Reshaping a minibinder against Trichoplax Mediator subunit 28

The starting design is an 86-residue minibinder that lays two helices against a largely helical surface of its target, Mediator of RNA polymerase II transcription subunit 28 from Trichoplax.

Target sequence: MSENLIDQLEDNLKDCVNCIGKKLGEEDLKVVTDKFIECSQRVEDYFLKYGITQNKVKNITYGDVAQLKDELERKELLLKRNLDKLTEYQSTLDQLHQQDLTKWKE

Starting design: MSKIEKEIEEYEELLEELLELLKINIELLKELMKNIIERNKADDEEKEEIDKKIDELVEKMLSILKDIKKVAKDMFKVIKKIQKNQ

Structure prediction before any mutation:
């Protein structure tokens, strides 16, 4: 079906060329010209619509990779937060240890 | 790059070429129509020069149509590749 659009475009162009020798009025020339333009627009619409659909498929595929990257980044942030807490606990334990040492000397 | 991403990219390049060819052909048709109208008003001497212009425009339009057919054929081939890989 869609391959027939190119055949229609060719036929409409041939109709425009055939008008040259027929001494048609301006109204008749406009009809033939508009038919070619309309057929050209249908060819454009067909291929544009297909392209839009394929861009949606491409964006969905890339969206999955981006989602995985976001999840990895979030897990890395959580790990960093836990490491910071462990460092803070270590510091608190060191302070308590120093307080115990000071009490023994008094 | 995945195989389907390359095929979609190829499709987009062909689409850009097709749209440009269609645009150029419409502009040539408008110029042809203008010359046909002018021919109807012209005297015999003017008609001869206008007919040379018309012949040139027709030759260009037929050449562009040949290019349109080639690009469209290539686009249908890419569509079939994409459909097979989906």
């Amino acid at each position: 079906m869609s391959e027939n659009l190119i055949d229609q475009l060719e036929d409409n162009l041939k109709d425009c060329v055939n008008c040259i020798g027929k001494k048609l009025g301006e109204e008749d020339l406009k009809v033939v010209t508009d038919k070619f333009i309309e057929c050209s627009q249908r060819v454009e619409d067909y291929f544009l619509k297909y392209g839009i659909t394929q861009n949606k498929v491409k964006n969905i595929t890339y969206g999955d990779v981006a989602q995985l990257k976001d999840e990895l980044e979030r897990k890395e942030l959580l790990l960093k937060r836990n490491l910071d807490k462990l460092t803070e606990y270590q510091s608190t334990l060191d302070q308590l240890h120093q307080q115990d040492l000071t009490k023994w000397k008094e | 790059m995945s195989k389907i991403e390359k095929e979609i990219e190829e499709y987009e390049e062909l689409l850009e070429e097709l749209l440009e060819l269609l645009k150029i052909n419409i502009e040539l048709l408008k110029e042809l129509m203008k010359n046909i109208i002018e021919r109807n008003k012209a005297d015999d001497e003017e008609k001869e020069e206008i007919d040379k212009k018309i012949d040139e425009l027709v030759e260009k339009m037929l050449s562009i149509l040949k290019d349109i057919k080639k690009v469209a054929k290539d686009m249908f081939k890419v569509i079939k590749k994409i459909q097979k890989n989906q």

The binder's first helix runs from target Y62 and K58, past F47 and F36, to E26. Its second helix returns along target I20, V17, L13 and I6 and finishes beside Y50 and Q54. Most of the contacts are hydrophobic.

All structures and binding effects here are model predictions, so experiments might show something different. Each candidate is made from the best design so far, called the parent, and compared with it. Replacements are always in the binder.

1. Should E5D and L22K go forward together? No; the pair is predicted to undermine binding. In the first helix, L22 lies against target V43 and E44. K22 gives up V43 but touches target S40, hydrogen-bonds to Q41 and forms a salt bridge with E44. D5 keeps the hydrogen bond to target Y62 and trades its packing for a salt bridge with K58. The new polar links may not repay the lost packing, though neither replacement can be blamed alone.

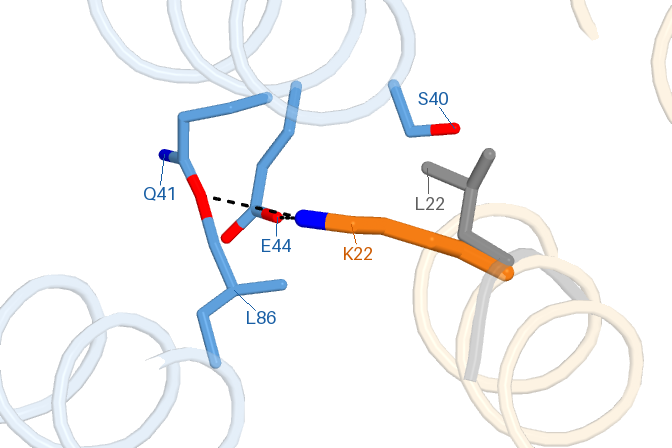
L22K beside target S40, Q41 and E44, with the old side chain in gray, the new one in orange and target residues in blue. Here and below, any dashes link polar atoms that lie close in one sampled model; only those that persist from model to model count as bonds in the text.

2. Are M33K and V58I neutral as far as binding goes? Yes, the pair is predicted to be about neutral. In the first helix, K33 keeps methionine's contact with target L29 but loses T33. In the second, V58 rests on target V17, whereas I58 only grazes V17 and I20. Binder L32 takes over from I54 against target I20, which may help offset the losses. The parent stays.

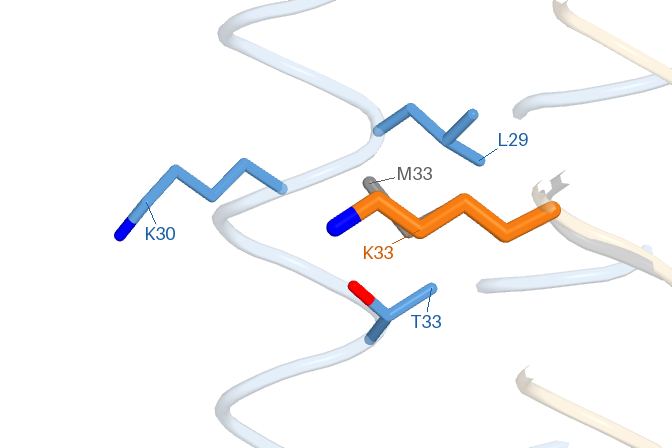
M33K with target L29, K30 and T33.

3. Does N25Y weaken or strengthen the association with the target? It is predicted to weaken it greatly. N25, in the middle of the first helix, only brushes target L13 and F36. The candidate cannot be placed reliably on the target, so the tyrosine's contacts are unknown. One possibility is that a bulky, rigid ring does not fit the space available.

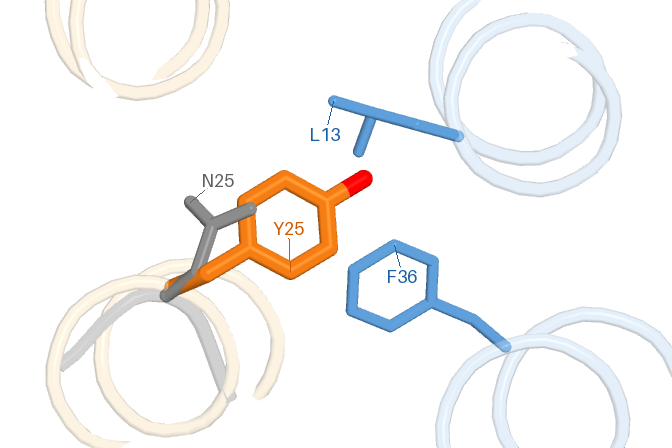
N25Y overlaid on the parent's pose, near target L13 and F36.

4. What does L62W mean for binding? Predicted binding is greatly enhanced, and this candidate becomes the parent. L62, in the second helix, hardly reaches target L13, while W62 lies against E10, L13 and K14. The broad indole ring probably covers surface that leucine leaves open, including the carbon stretches of the two charged side chains. The gain comes despite binder L15 losing touch with target L48.

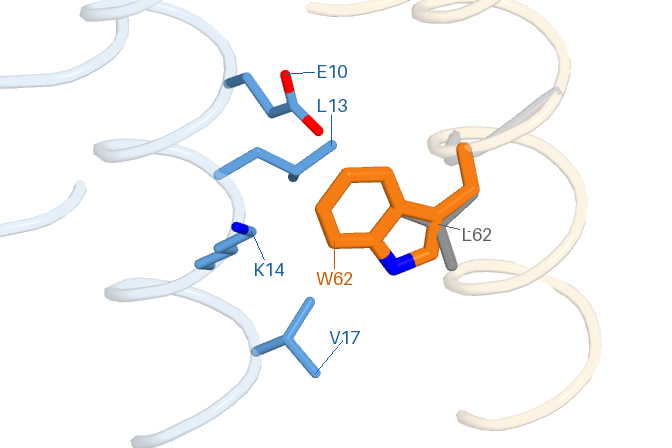
L62W with target E10, L13, K14 and V17.

5. E27F with K60H: good idea or bad idea for binding? Neither, really; predicted binding holds steady, and the pair is left behind. E27 in the first helix has no lasting partner, but F27 reaches target L86. In the second helix, H60 loses the contact that K60 makes with target T92. The two changes may cancel, or both may matter little.

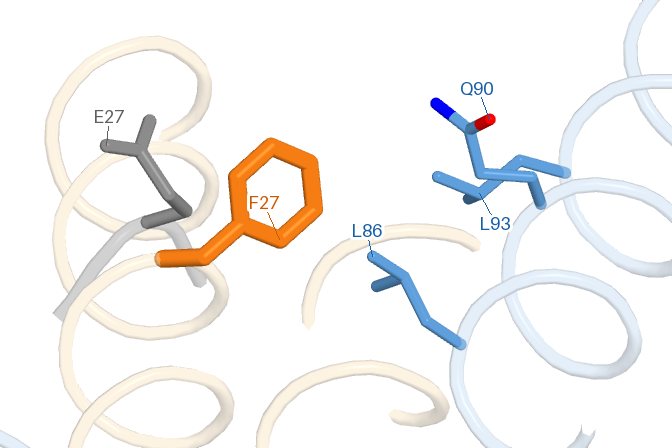
E27F with target L86, Q90 and L93.

6. Should we expect I50M to leave binding intact, or change it? Expect it to stay intact. Neither isoleucine nor methionine at this second-helix position keeps up a contact with the target, so the exchange seems to offer the interface nothing. The parent is unchanged.

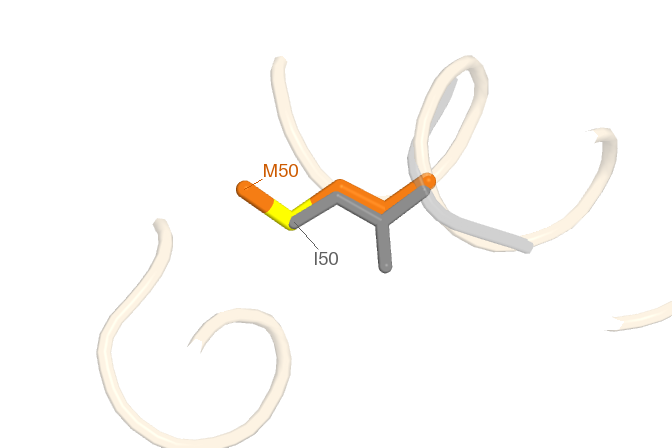
I50M, with no target residue near enough to be drawn.

7. Should K69Y go into the next round? No; it is predicted to undermine binding severely. K69, in the second helix, does two jobs: it rests against target I6, and its positive tip forms a salt bridge with target E10. Tyrosine cannot supply that charge. Losing the pairing is a plausible cause, but the candidate yields no trustworthy bound structure in which to check it.

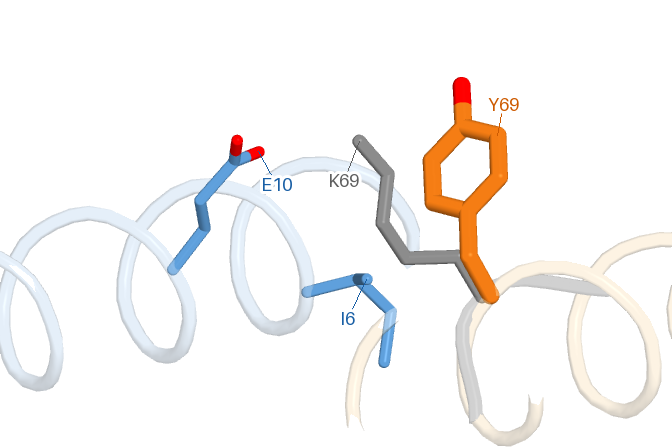
K69Y overlaid on the parent's pose, near target I6 and E10.

8. Is L29Q a neutral change for binding? No, it is predicted to be detrimental. Binder L29, in the first helix, sits among target C16, T33 and F36. Glutamine keeps these neighbours and even adds a hydrogen bond to T33. The likely cost is moving a polar amide out of water into a mostly nonpolar site, for which the hydrogen bond may be too little compensation.

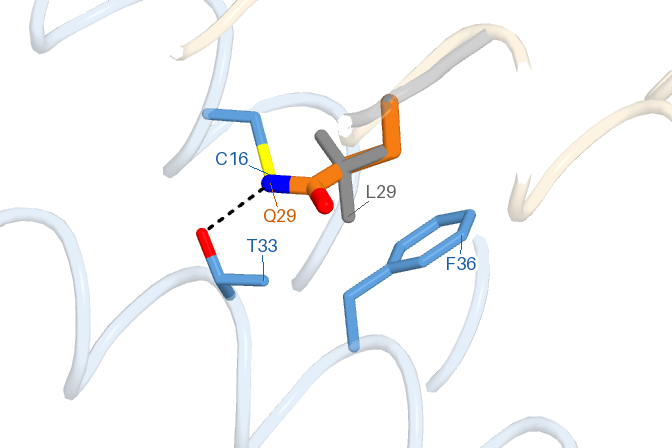
L29Q with target C16, T33 and F36.

9. Does K53R weaken or strengthen the association? It does neither in the prediction, so K53 stays. Lysine and arginine at this second-helix position both form a salt bridge with target D100. Either positive group seems able to serve, and arginine's broader tip finds no extra partner.

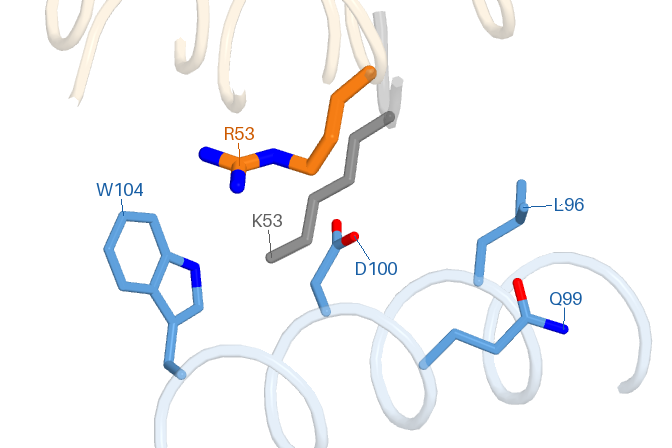
K53R with target L96, Q99, D100 and W104.

10. What is the binding consequence of I79M? Modelled binding is enhanced, and I79M joins L62W in the parent. Near the end of the second helix, I79 touches only target Y50. M79 reaches Y46 and F47 as well and makes a backbone hydrogen bond to Y50. A longer, unbranched side chain probably fits this aromatic cluster better. Elsewhere, binder E12 gains a hydrogen bond to target N55, while binder L15 and I82 settle against target L48 and Q54, respectively.

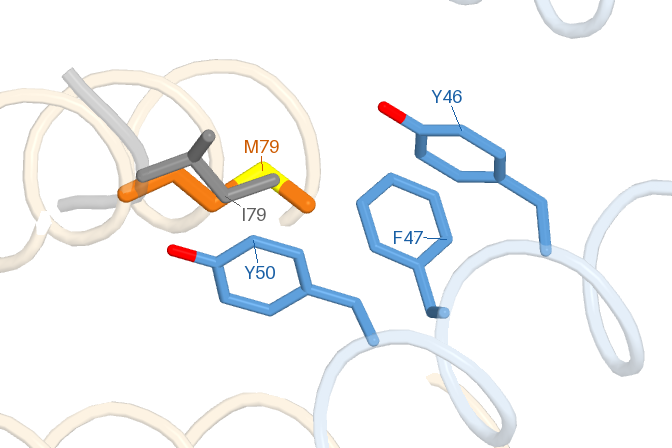
I79M with target Y46, F47 and Y50.

11. L22R plus Q86T: a good or a bad idea for binding? A bad one; predicted binding drops. R22 loses leucine's contact with target V43, while touching Q41, hydrogen-bonding to S40 and forming a salt bridge with E44. At the binder's tail, T86 loses glutamine's hydrogen bond to target Q54. As in candidate 1, a positive charge at position 22 accompanies a setback, but a second replacement again clouds the cause.

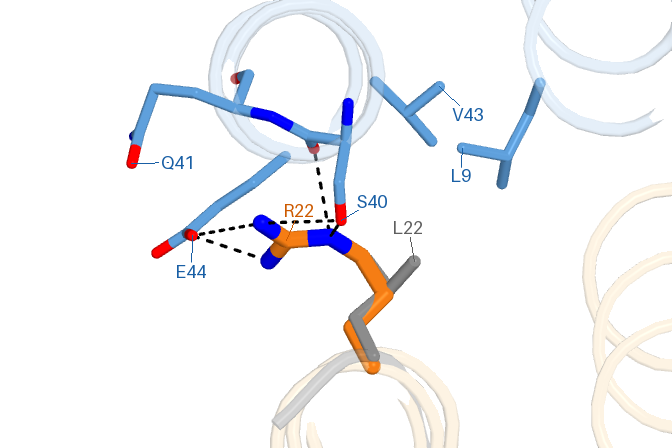
L22R with target S40, Q41, V43 and E44.

12. Should we expect M61A to preserve binding, or change it? Expect a large change for the worse. M61, in the second helix, lies against target L13, and alanine still touches that residue, so the local contacts alone do not explain the drop. Removing most of the side chain may leave a cavity or shift the helices. In keeping with a shift, binder M33 and I37 lose their respective contacts with target C16 and L29.

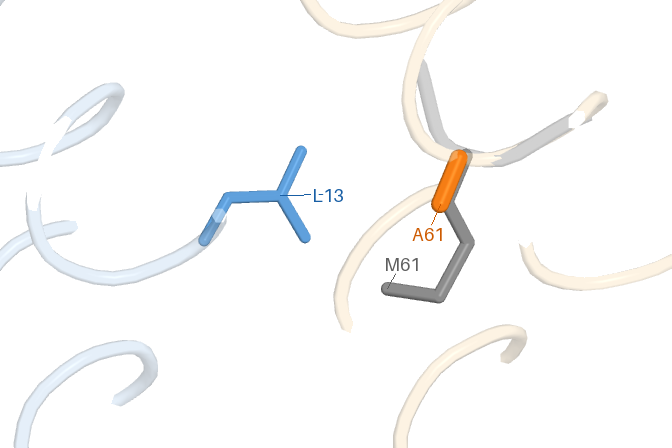
M61A with target L13.

13. Should L18K be carried forward? No; it is predicted to damage binding badly. L18, in the first helix, helps surround target F47, along with binder Y11, L15, M75 and F76. No dependable bound arrangement emerges for the candidate, so the explanation is an inference: a charged amine would be costly to bury in this hydrophobic cluster.

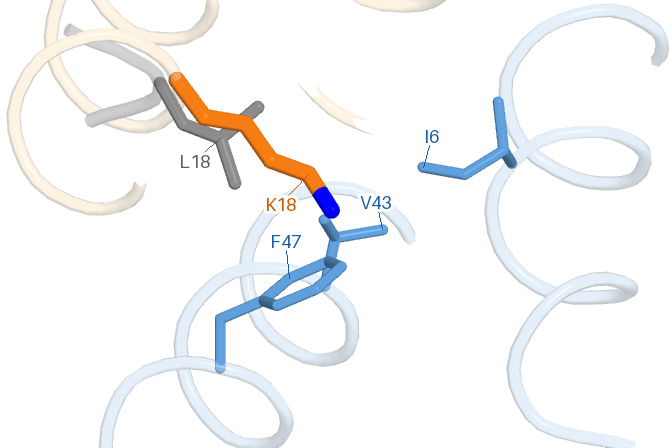
L18K overlaid on the parent's pose, near target I6, V43 and F47.

14. Is I37V neutral where binding is concerned? Yes, the computed effect is about neutral, and the parent keeps I37. Late in the first helix, isoleucine touches target E26 and L29, while the shorter valine reaches only E26. Binder M33 and I36 also cover target L29, which may make the lost contact dispensable.

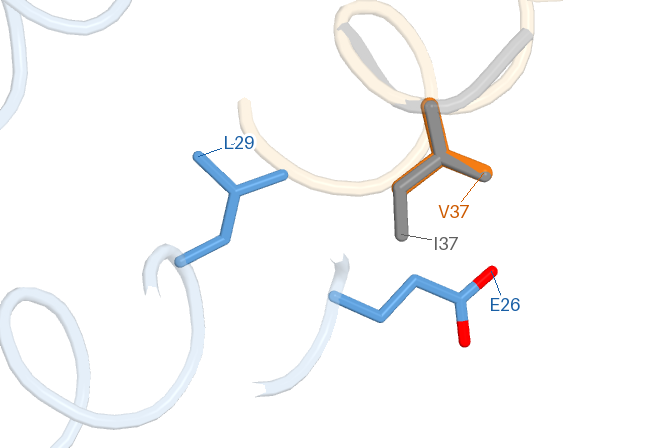
I37V with target E26 and L29.

15. Does L29M loosen or tighten the binder's hold? It is predicted to do neither, so leucine stays. M29 keeps target C16 and F36 but lets go of T33, which binder M33 picks up. Set beside L29Q, this suggests that the site cares more about a nonpolar side chain than about its exact shape.

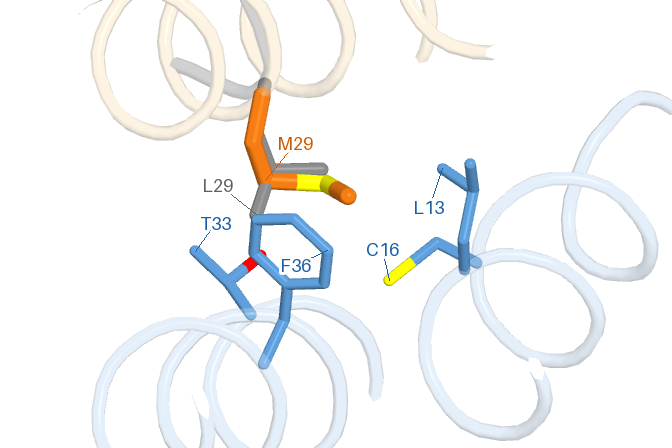
L29M with target L13, C16, T33 and F36.

16. What do I4E and I26V together do to binding? Predicted binding is essentially unaltered, and neither is kept. Both lie in the first helix. E4 loses isoleucine's contact with target Y62, and V26 holds on to target I37 but no longer reaches S40. Those lost contacts appear to contribute little.

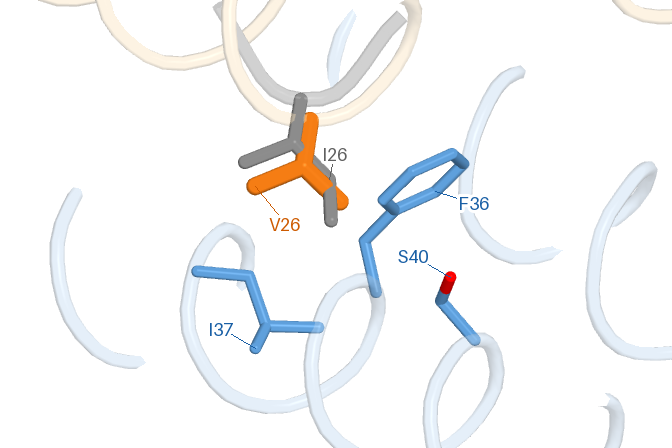
I26V with target F36, I37 and S40.

17. I36A with I54N: good idea or bad idea? Bad idea; binding is predicted to fall. Binder I36 and I54 close on target I20 from the first and second helices, and I36 also meets target L29. Afterwards, A36 only skims target L29 and N54 only skims I20. Thinning this hydrophobic cover is the likely cost, although the share due to each replacement is unknown.

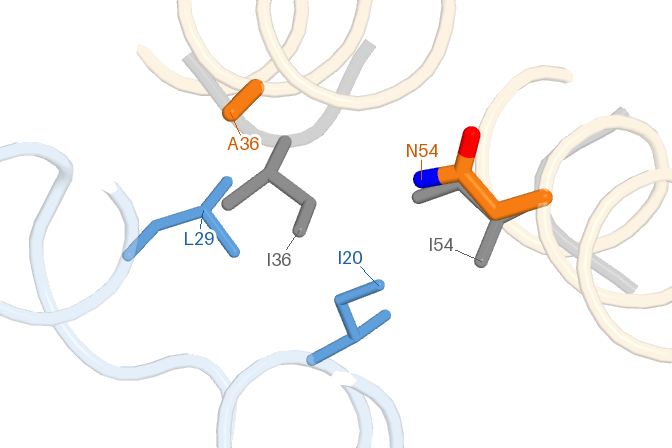
I36A and I54N with target I20 and L29.

18. Should we expect E16V and N25E to leave binding as it is, or change it? Expect a change for the better; both first-helix replacements are kept. E16 has no stable partner, and V16 just grazes target L78. E25 rests against target F36, which N25 only brushes, so a flexible chain may fit where tyrosine seemingly does not. Elsewhere, binder E12 gains a salt bridge with target K58 and binder I26 moves from target S40 to F36, while binder L22 loses target V43. Neither replacement is tested alone, so the credit belongs to the pair.

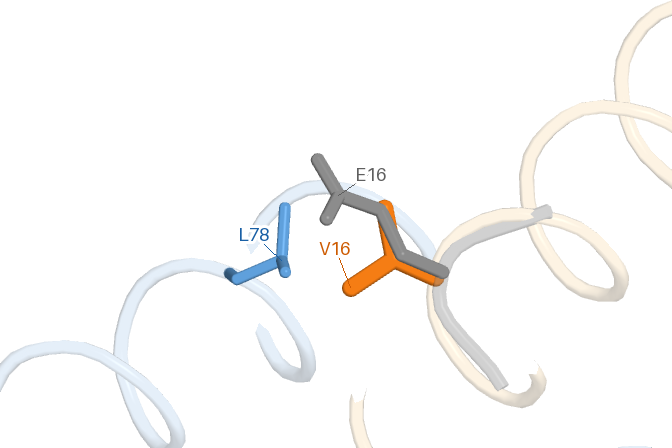
E16V with target L78.

The best design overall is candidate 18, which carries E16V, N25E, L62W and I79M. It is predicted to bind far better than the starting design, and its interface is modelled with confidence.

Final design: MSKIEKEIEEYEELLVELLELLKIEIELLKELMKNIIERNKADDEEKEEIDKKIDELVEKMWSILKDIKKVAKDMFKVMKKIQKNQ

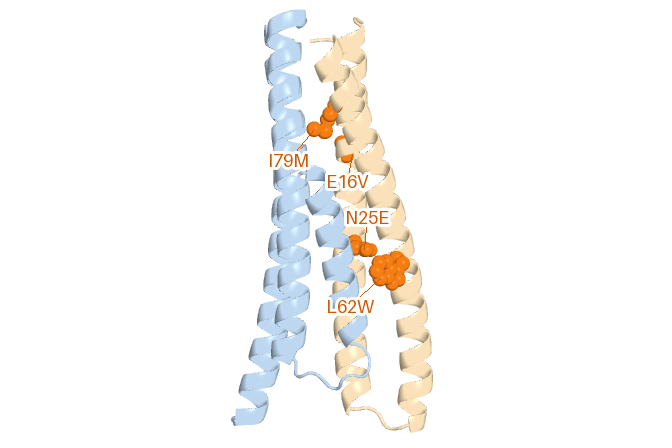
The whole final complex, with the target in pale blue, the binder in pale orange and the side chains of E16V, N25E, L62W and I79M as orange spheres.

For this target, the predictions favor a long hydrophobic face shared between both binder helices. The clearest gains come from fuller coverage: tryptophan at binder position 62 over target L13 and K14, and methionine at 79 against target Y46 and Y50. Valine at 16 and glutamate at 25 are favored as a pair.

The predictions also favor keeping leucine at binder position 18 against target F47, leucine or methionine at 29 against target C16 and F36, and methionine at 61 against target L13. Lysine suits position 69, opposite target E10, and the isoleucines at 36 and 54, judged together, suit target I20.

They argue against tyrosine at binder positions 25 or 69, lysine at 18, a polar amide at 29 and trimming 61 to alanine. Less certainly, they argue against a positive charge at 22. The replacements tried at 4, 26, 27, 33, 37, 50, 53, 58 and 60 make little difference. On this surface, a new hydrogen bond or salt bridge appears to be a poor trade for well-fitted nonpolar packing.